The target is a DUF982 domain-containing protein from Mesorhizobium: MDAEEFGSPIFVKRAPYIVQEIASLADAIDFLSDWPEDQRDLIHQTALQACYDAEDGHKPLSAAHHAFIDFARQVAILEDPISAMQWIAACKKRRA

The starting binder is a nanobody (VHH), numbered sequentially along its chain: QVQLVESGGGLVQAGGSLRLSCAASGRTSGIDITGWYRQAPGKQRELVAAINSGGNTWYGDFVKGRFTISRGNAKNTVYLQMNSLSVEDTAVYYCAALEPRYEGGKRLYNPDSDYWGQGTQVTVSS

Folding the sequences together gives this model.
């Protein structure tokens, strides 16, 4: 089954002033599969399983979307879209 | 490579409406997110509204349903409809556009991702 697009993208912090857009099941699975093995706990497992279940058609896409957001919030990488856009604007002044 | 030109600002009475326009030109095909920021004298610049190519929208908390961001037919123009304006909305309004960068198929936004217009003044009189 092809990667399915989320209705609303999720933004996650990669580093100071770098934000990644997670827009699809494929993006989410790739991100979760790259997460450090020694940091994979129940919330990580739950999110990855929800993404696979949505890919297989056993859960709605919205369940995977919600589970990824819960994971991102738990590990403190979830970025509010408004906050992400504001820090990008602030960083432009530093490049003068 | 991308130029943004704002228009539609001006003087309006409290309770009134204005529609701001942001026209993008140049190499615009890589732009995904376009947004409006504002800055009043002595205050920090703050996000007003943003829209992406998929039609998702985001609004600052102070908007409280009064403003609507939309994209024009040509998709190189983004509008901000501002209703129920008050004196606190007086500011210079800036259009900004964000171009994602790709690293191994990942969509990233970083300090090199943005373009800015010169701003348009909105003044709300009581």
């Amino acid at each position: 089954m092809d990667a399915e697009e989320f209705g609303s993208p999720i933004f996650v912090k990669r580093a100071p002033y770098i934000v990644q857009e997670i827009a699809s099941l494929a993006d989410a699975i790739d991100f979760l599969s790259d997460w450090p093995e020694d940091q994979r706990d129940l919330i990580h497992q739950t999110a990855l399983q929800a993404c696979y279940d949505a890919e297989d058609g056993h859960k709605p896409l919205s369940a995977a979307h919600h589970a990824f957001i819960d994971f991102a919030r738990q590990v403190a990488i979830l970025e509010d879209p408004i906050s992400a856009m504001q820090w990008i604007a602030a960083c432009k002044k530093r490049r003068a | 490579q991308v130029q943004l030109v704002e228009s539609g600002g001006g003087l309006v009475q409290a309770g009134g409406s204005l529609r701001l326009s942001c026209a993008a030109s140049g190499r615009t095909s890589g732009i995904d997110i376009t947004g409006w920021y504002r800055q009043a004298p002595g205050k920090q610049r703050e996000l007003v509204a943003a829209i992406n190519s998929g039609g998702n929208t985001w609004y600052g908390d102070f908007v409280k349903g009064r403003f609507t961001i939309s994209r024009g037919n040509a998709k190189n123009t983004v509008y901000l409809q501002m209703n129920s304006l008050s004196v606190e909305d007086t500011a210079v309004y800036y259009c900004a556009a964000l171009e994602p960068r790709y690293e191994g198929g990942k969509r990233l936004y970083n300090p090199d991702s943005d373009y800015w217009g010169q701003g348009t003044q909105v003044t709300v009189s009581s």

All structures here are computer models, and all effects on binding are predicted from them rather than measured.

Round 1 makes the CDR3 swaps Y109A and N110V. For binding to the target, the pair is predicted to be detrimental. The binder's Tyr109 rests against target Phe11 and Ile88 and hydrogen-bonds to Glu21, whereas alanine keeps only the backbone bond to target Val19. Val110 gains contact with target Ile18, but probably too little to replace the aromatic ring. The starting design remains the current lead.

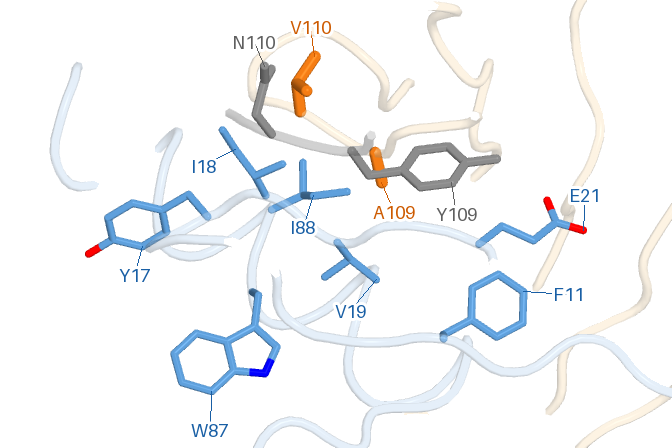
Y109A and N110V near target Phe11, Ile18, Val19, Glu21 and Ile88, with old side chains gray, new ones orange and target residues blue. Dashes in these pictures mark polar contacts in a single prediction; the text counts only contacts that most of the models share.

Round 2 combines N56R in CDR2 with D112E in CDR3. Against the current lead, this likely loses on binding. The compact Asn56 bonds to the backbone of target Gly7 and lies along Ser8 and Pro9; the long arginine manages only a hydrogen bond to Ser8. Glu112 keeps its predecessor's charge but loses the salt bridge to target Arg95. Either loss could matter.

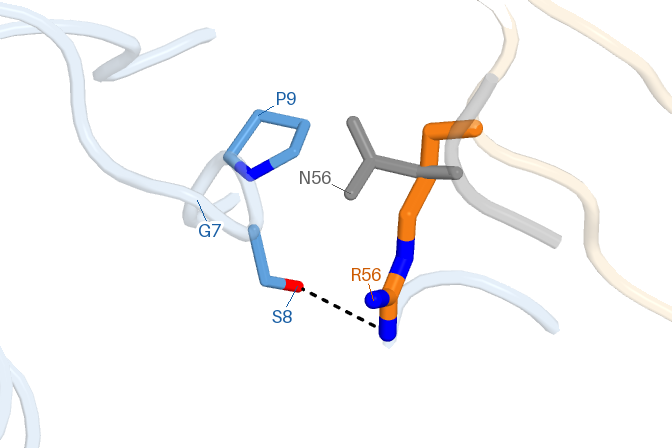
N56R beside target Gly7, Ser8 and Pro9.

Round 3 tries W58F in CDR2 and L108I in CDR3. With both in place, predicted binding is weaker than for the current lead. The binder's Trp58 spans target Pro9, Phe11, Pro81, Ile82 and Met85, while the smaller phenylalanine holds only Ile82. Ile108 preserves leucine's contacts with target Ile18 and Gln20, so the smaller ring is the likelier cause, though it is not isolated.

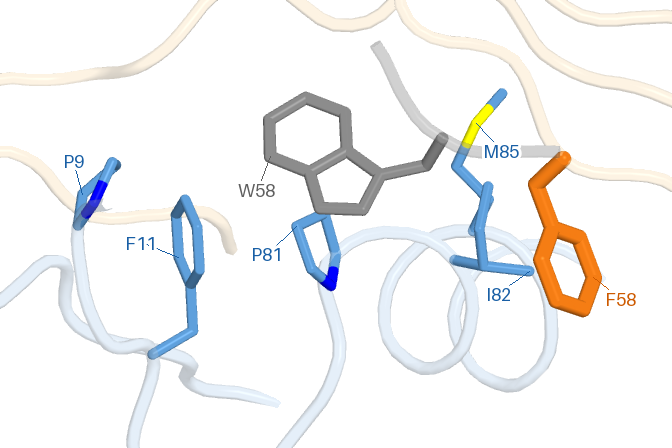
W58F among target Pro9, Phe11, Pro81, Ile82 and Met85.

Round 4 pairs W58F with N110A. For binding, the computed effect is strongly detrimental. Phe58 again retreats to target Ile82, and the binder's Asn56 lets go of target Gly7 and Pro9, suggesting that tryptophan also helps seat its neighbor. Position 110 only grazes the target before and after, but binder Asp112 loses its salt bridge to target Arg95.

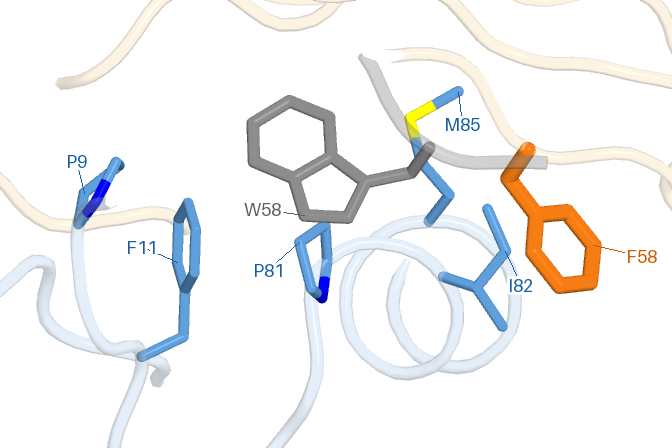
W58F with target Pro9, Phe11, Pro81, Ile82 and Met85.

Round 5 puts R107Y and P111F into CDR3. Against the current lead, they likely lose heavily on binding. In the lead, Arg107 holds target Glu21 through both backbone pairing and a salt bridge, and Pro111 touches target Tyr17, Cys91 and Arg95. Tyrosine cannot supply that positive charge, but the variant cannot be placed reliably on the target, so its contacts are unknown.

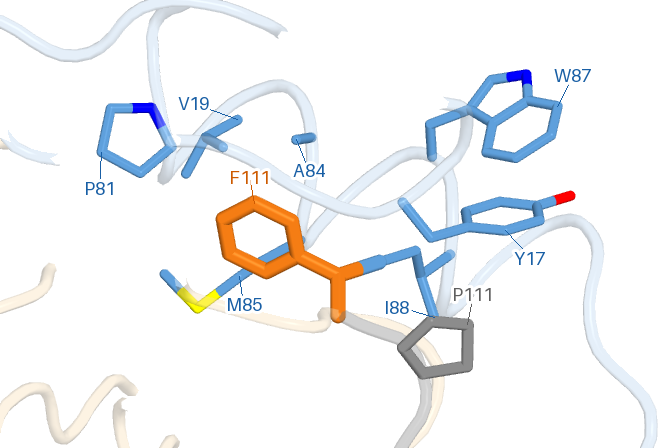
P111F with target Tyr17, Val19, Ala84, Trp87 and Ile88.

Round 6 brings A50V and N56F in CDR2, plus R107E. With these in place, binding is expected to be far weaker than for the current lead. The modelled arrangement is too uncertain to read. Plausibly, Glu107 repels target Glu21, valine crowds the spot where Ala50 meets target Met85, and phenylalanine forfeits the hydrogen bond to target Gly7.

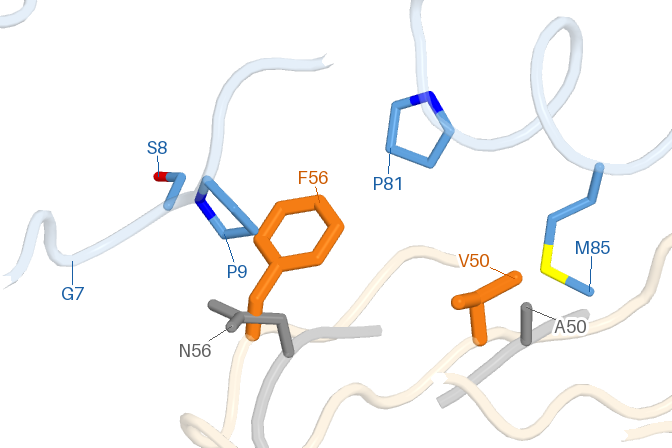
N56F and A50V with target Gly7, Ser8, Pro9, Pro81 and Met85.

Round 7 tests P111H and D112E. For binding to the target, the pair is predicted to be neutral. His111 trades proline's packing for a backbone-mediated hydrogen bond with target Lys92, and Glu112 again misses target Arg95. That salt bridge may be dispensable, or the new bond may compensate. Neither swap is kept.

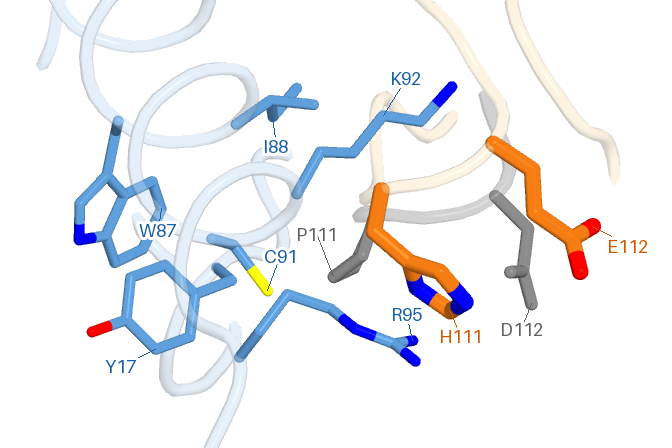
P111H and D112E near target Tyr17, Cys91, Lys92 and Arg95.

Round 8 joins I33W in CDR1 to N56S. Against the current lead, this likely loses on binding by a wide margin. Trp33 reaches the same target residues as isoleucine, Phe11 and Met85, while the binder's Trp58 loses Phe11, perhaps through crowding. Ser56, apparently too short, gives up the target loop from Gly7 to Pro9.

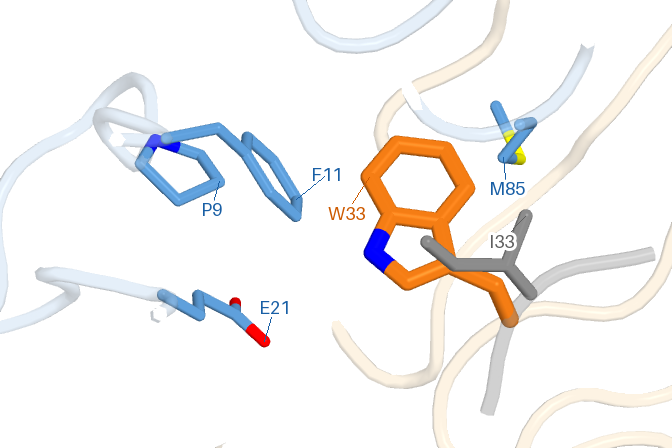
I33W near target Pro9, Phe11, Glu21 and Met85.

Round 9 introduces G54R in CDR2 and L98R in CDR3. With both in place, predicted binding is stronger than for the current lead. Arg98 exchanges leucine's contact with target Ile88 for a hydrogen bond to the Pro81 backbone and contact with Gln86. Arg54 just brushes target Pro9, where glycine made no lasting contact. The binder settles differently, and its Tyr37 loses the bond to the target's Met85 backbone, so the source of the gain is unclear. Both swaps carry forward.

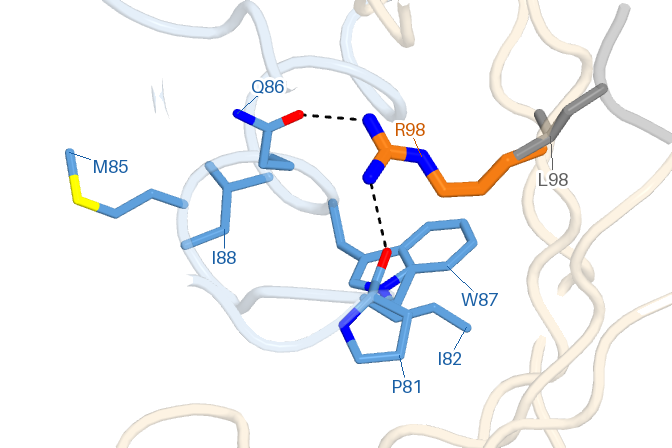
L98R beside target Pro81, Met85, Gln86 and Ile88.

Round 10 makes A96Y and D114I in CDR3. For binding, the modelled effect is detrimental. Tyr96 finds target Ile82, which alanine did not reach, but Ile114 drops aspartate's faint contact with target Gln86, and binder Ile33 leaves target Pro81. These small changes do not clearly explain the decline.

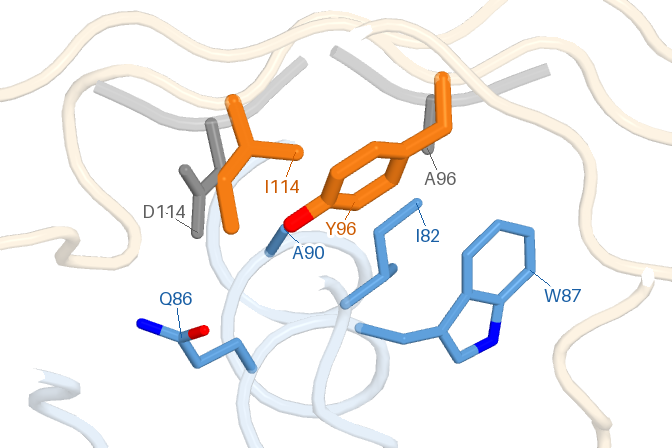
D114I and A96Y near target Ile82, Gln86, Trp87 and Ala90.

Round 11 combines N56W, N110V and P111M. Against the current lead, the set likely loses badly on binding. Trp56 covers the target's Gly7 to Pro9 loop without asparagine's hydrogen bond, and Val110 has a looser hold on target Ile18 as the binder moves. Met111 gains backbone pairing with target Tyr17, which seemingly cannot offset the rest.

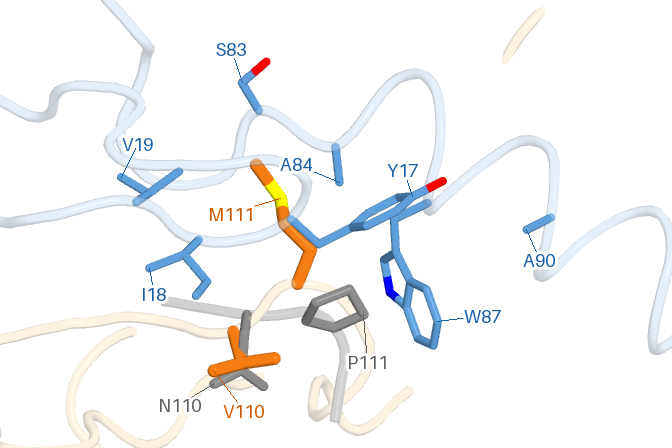
P111M and N110V near target Tyr17, Ile18, Val19 and Ala84.

Round 12 tries I33W with L108I. With these in place, computed binding is far weaker than for the current lead. Trp33 keeps target Phe11 but exchanges Pro81 and Ile82 for Met85, while Ile108 adds target Arg14. The binder repositions, its Arg98 loses the bond to target Pro81, and its Trp58 again loses target Phe11. As in round 8, a bulky residue at 33 may compete with Trp58 for space.

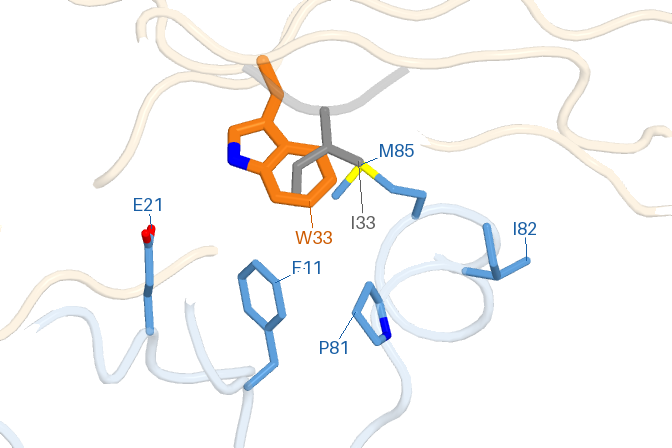
I33W among target Phe11, Glu21, Pro81, Ile82 and Met85.

Round 13 changes CDR3 with R101Y, P111L and D112S. For binding to the target, the set is predicted to be beneficial. Pro111 touched target Tyr17 and Ala89; in a reseated complex, Leu111 pairs with the Tyr17 backbone and nestles among Tyr17, Val19, Ala84 and Ile88. Leucine offers the backbone NH that proline lacks, plus a branched side chain suited to this nonpolar patch. Tyr101 and Ser112 only skim the target, making Leu111 the plausible but unproven contributor. All three join the current lead.

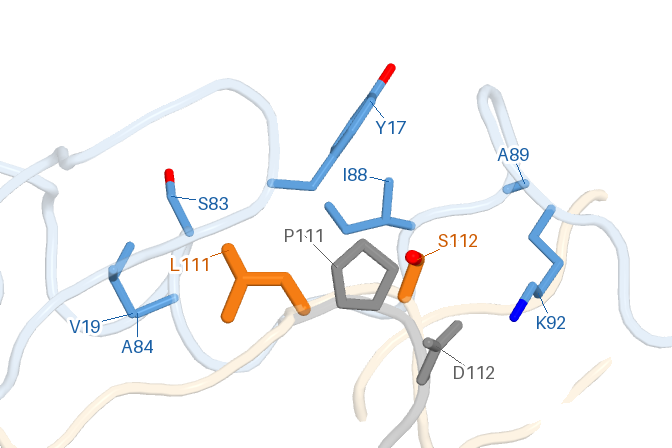
P111L and D112S near target Tyr17, Val19, Ala84, Ile88 and Lys92.

Round 14 tests N56E, W58Y and N110M. Against the current lead, they likely lose by a large margin on binding. No dependable structure emerges. The swaps may disturb Asn56's bond to target Gly7, Trp58's broad nonpolar footprint and Asn110's contact with target Ile18, but their effects cannot be separated.

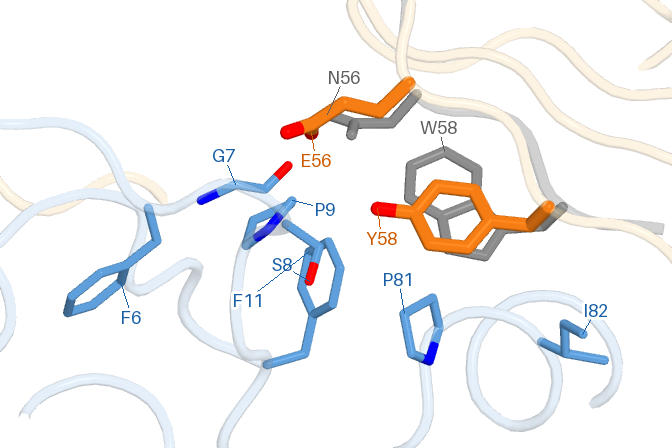
W58Y and N56E with target Gly7, Pro9, Phe11, Pro81 and Ile82.

Round 15 makes R98L and D114A. With both in place, binding is expected to be stronger than for the current lead. Arg98, by now bonded to the backbone of target Ala84, reverts to a leucine lying against target Ile88. Ala114 lightly meets Ile88 too, where aspartate had no stable partner, and binder Tyr37 gains contact with target Met85 and Ala89. Uncharged side chains may suit this helical face better in the present arrangement. Both swaps are kept.

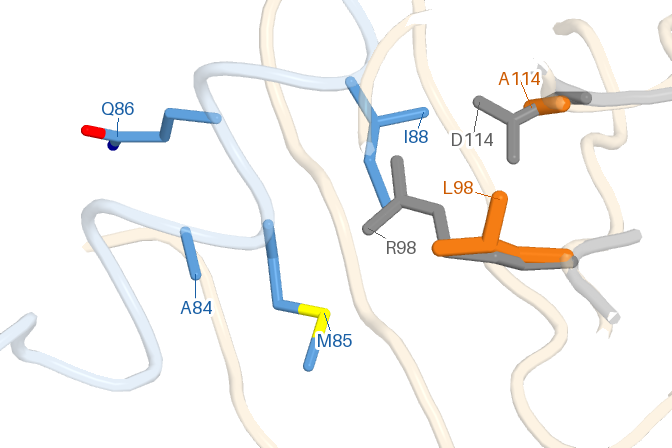
R98L and D114A beside target Ala84, Met85, Gln86 and Ile88.

Round 16 brings W58F, L111Y and S113Q. For binding, the prediction is strongly detrimental. Phe58 loses target Pro9. Tyr111 retains the backbone bond to target Tyr17 but no longer rests against that residue, and binder Tyr37 loses its packing with target Met85. Position 113 in CDR3 stays out of contact, so poorer fit at 58 and 111 is the likelier explanation.

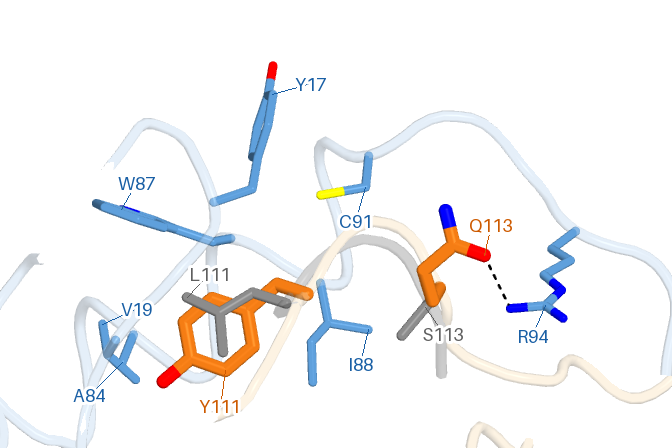
L111Y and S113Q near target Tyr17, Val19, Ala84, Trp87 and Ile88.

Round 17 tries K106R and S112T in CDR3. Against the current lead, they likely tie on binding. Arg106 adds salt bridges to target Asp30 and Asp34 while remaining near the positive Arg14, and Thr112 adds target Tyr17 to its Cys91 contact. The extra contacts bring no clear predicted gain, perhaps because pairing charges costs them favorable interactions with water. The lead is unchanged.

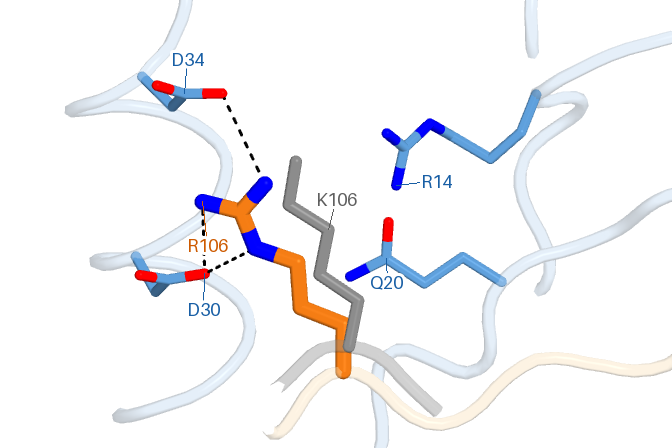
K106R among target Arg14, Gln20, Asp30 and Asp34.

Round 18 combines G30S in CDR1 with P100S and L111P in CDR3. With these in place, modelled binding is far weaker than for the current lead. Positions 30 and 100 engage the target neither before nor after. Pro111 loses the backbone bond to target Tyr17 and contact with Val19, Ala84 and Trp87, supporting the reading of round 13.

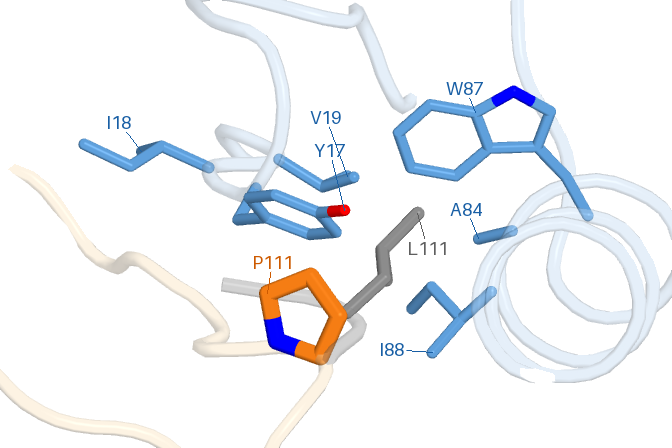
L111P near target Tyr17, Val19, Ala84, Trp87 and Ile88.

Round 19 makes W58F, L111P and S112E. For binding to the target, the set is predicted to be strongly detrimental. Phe58 loses target Ile82, Pro111 again gives up backbone pairing with target Tyr17, and Glu112 touches Tyr17 in place of target Cys91. The losses at 58 and 111 echo earlier rounds and probably both contribute.

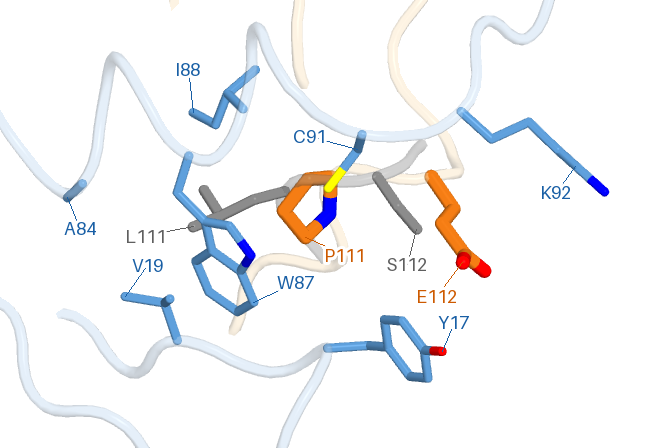
L111P and S112E near target Tyr17, Val19, Trp87, Ile88 and Cys91.

The best design overall comes from round 15 and is predicted to bind far better than the start. It carries G54R, R101Y, P111L, D112S and D114A, with Leu98 restored: QVQLVESGGGLVQAGGSLRLSCAASGRTSGIDITGWYRQAPGKQRELVAAINSRGNTWYGDFVKGRFTISRGNAKNTVYLQMNSLSVEDTAVYYCAALEPYYEGGKRLYNLSSAYWGQGTQVTVSS

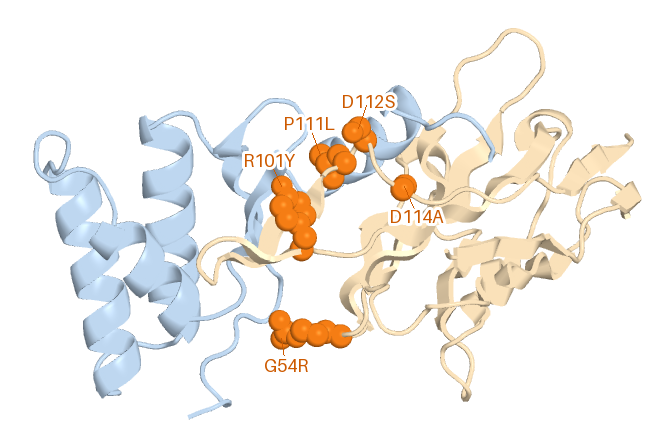
The whole final complex, with the target pale blue, the binder pale orange and side chains that differ from the start as orange spheres.

The predictions favor a binder whose CDR3 runs along the target's strand, pairing the backbones of binder Arg107, Tyr109 and Leu111 with target Glu21, Val19 and Tyr17. The preferred side chains are a positive one at 107 for target Glu21, an aromatic at 109 for target Phe11, and leucine at 111 to bridge strand and helix. In CDR2, they favor tryptophan at 58 across target Pro9, Pro81, Ile82 and Met85, and asparagine at 56 for the Gly7 backbone. Binder Arg54 ends up in a salt bridge with target Glu5. The target helix around Met85 and Ile88 is covered by largely nonpolar binder residues: Ile33, Ala50 and Leu98, with framework Tyr37, Leu47 and Trp116.

Because every swap is tested alongside others, single-position preferences remain inferences. On that basis, the predictions argue against tryptophan at binder position 33, replacing Asn56, shrinking Trp58 or Tyr109, removing the positive charge at 107, and exchanging Leu111 for proline or tyrosine.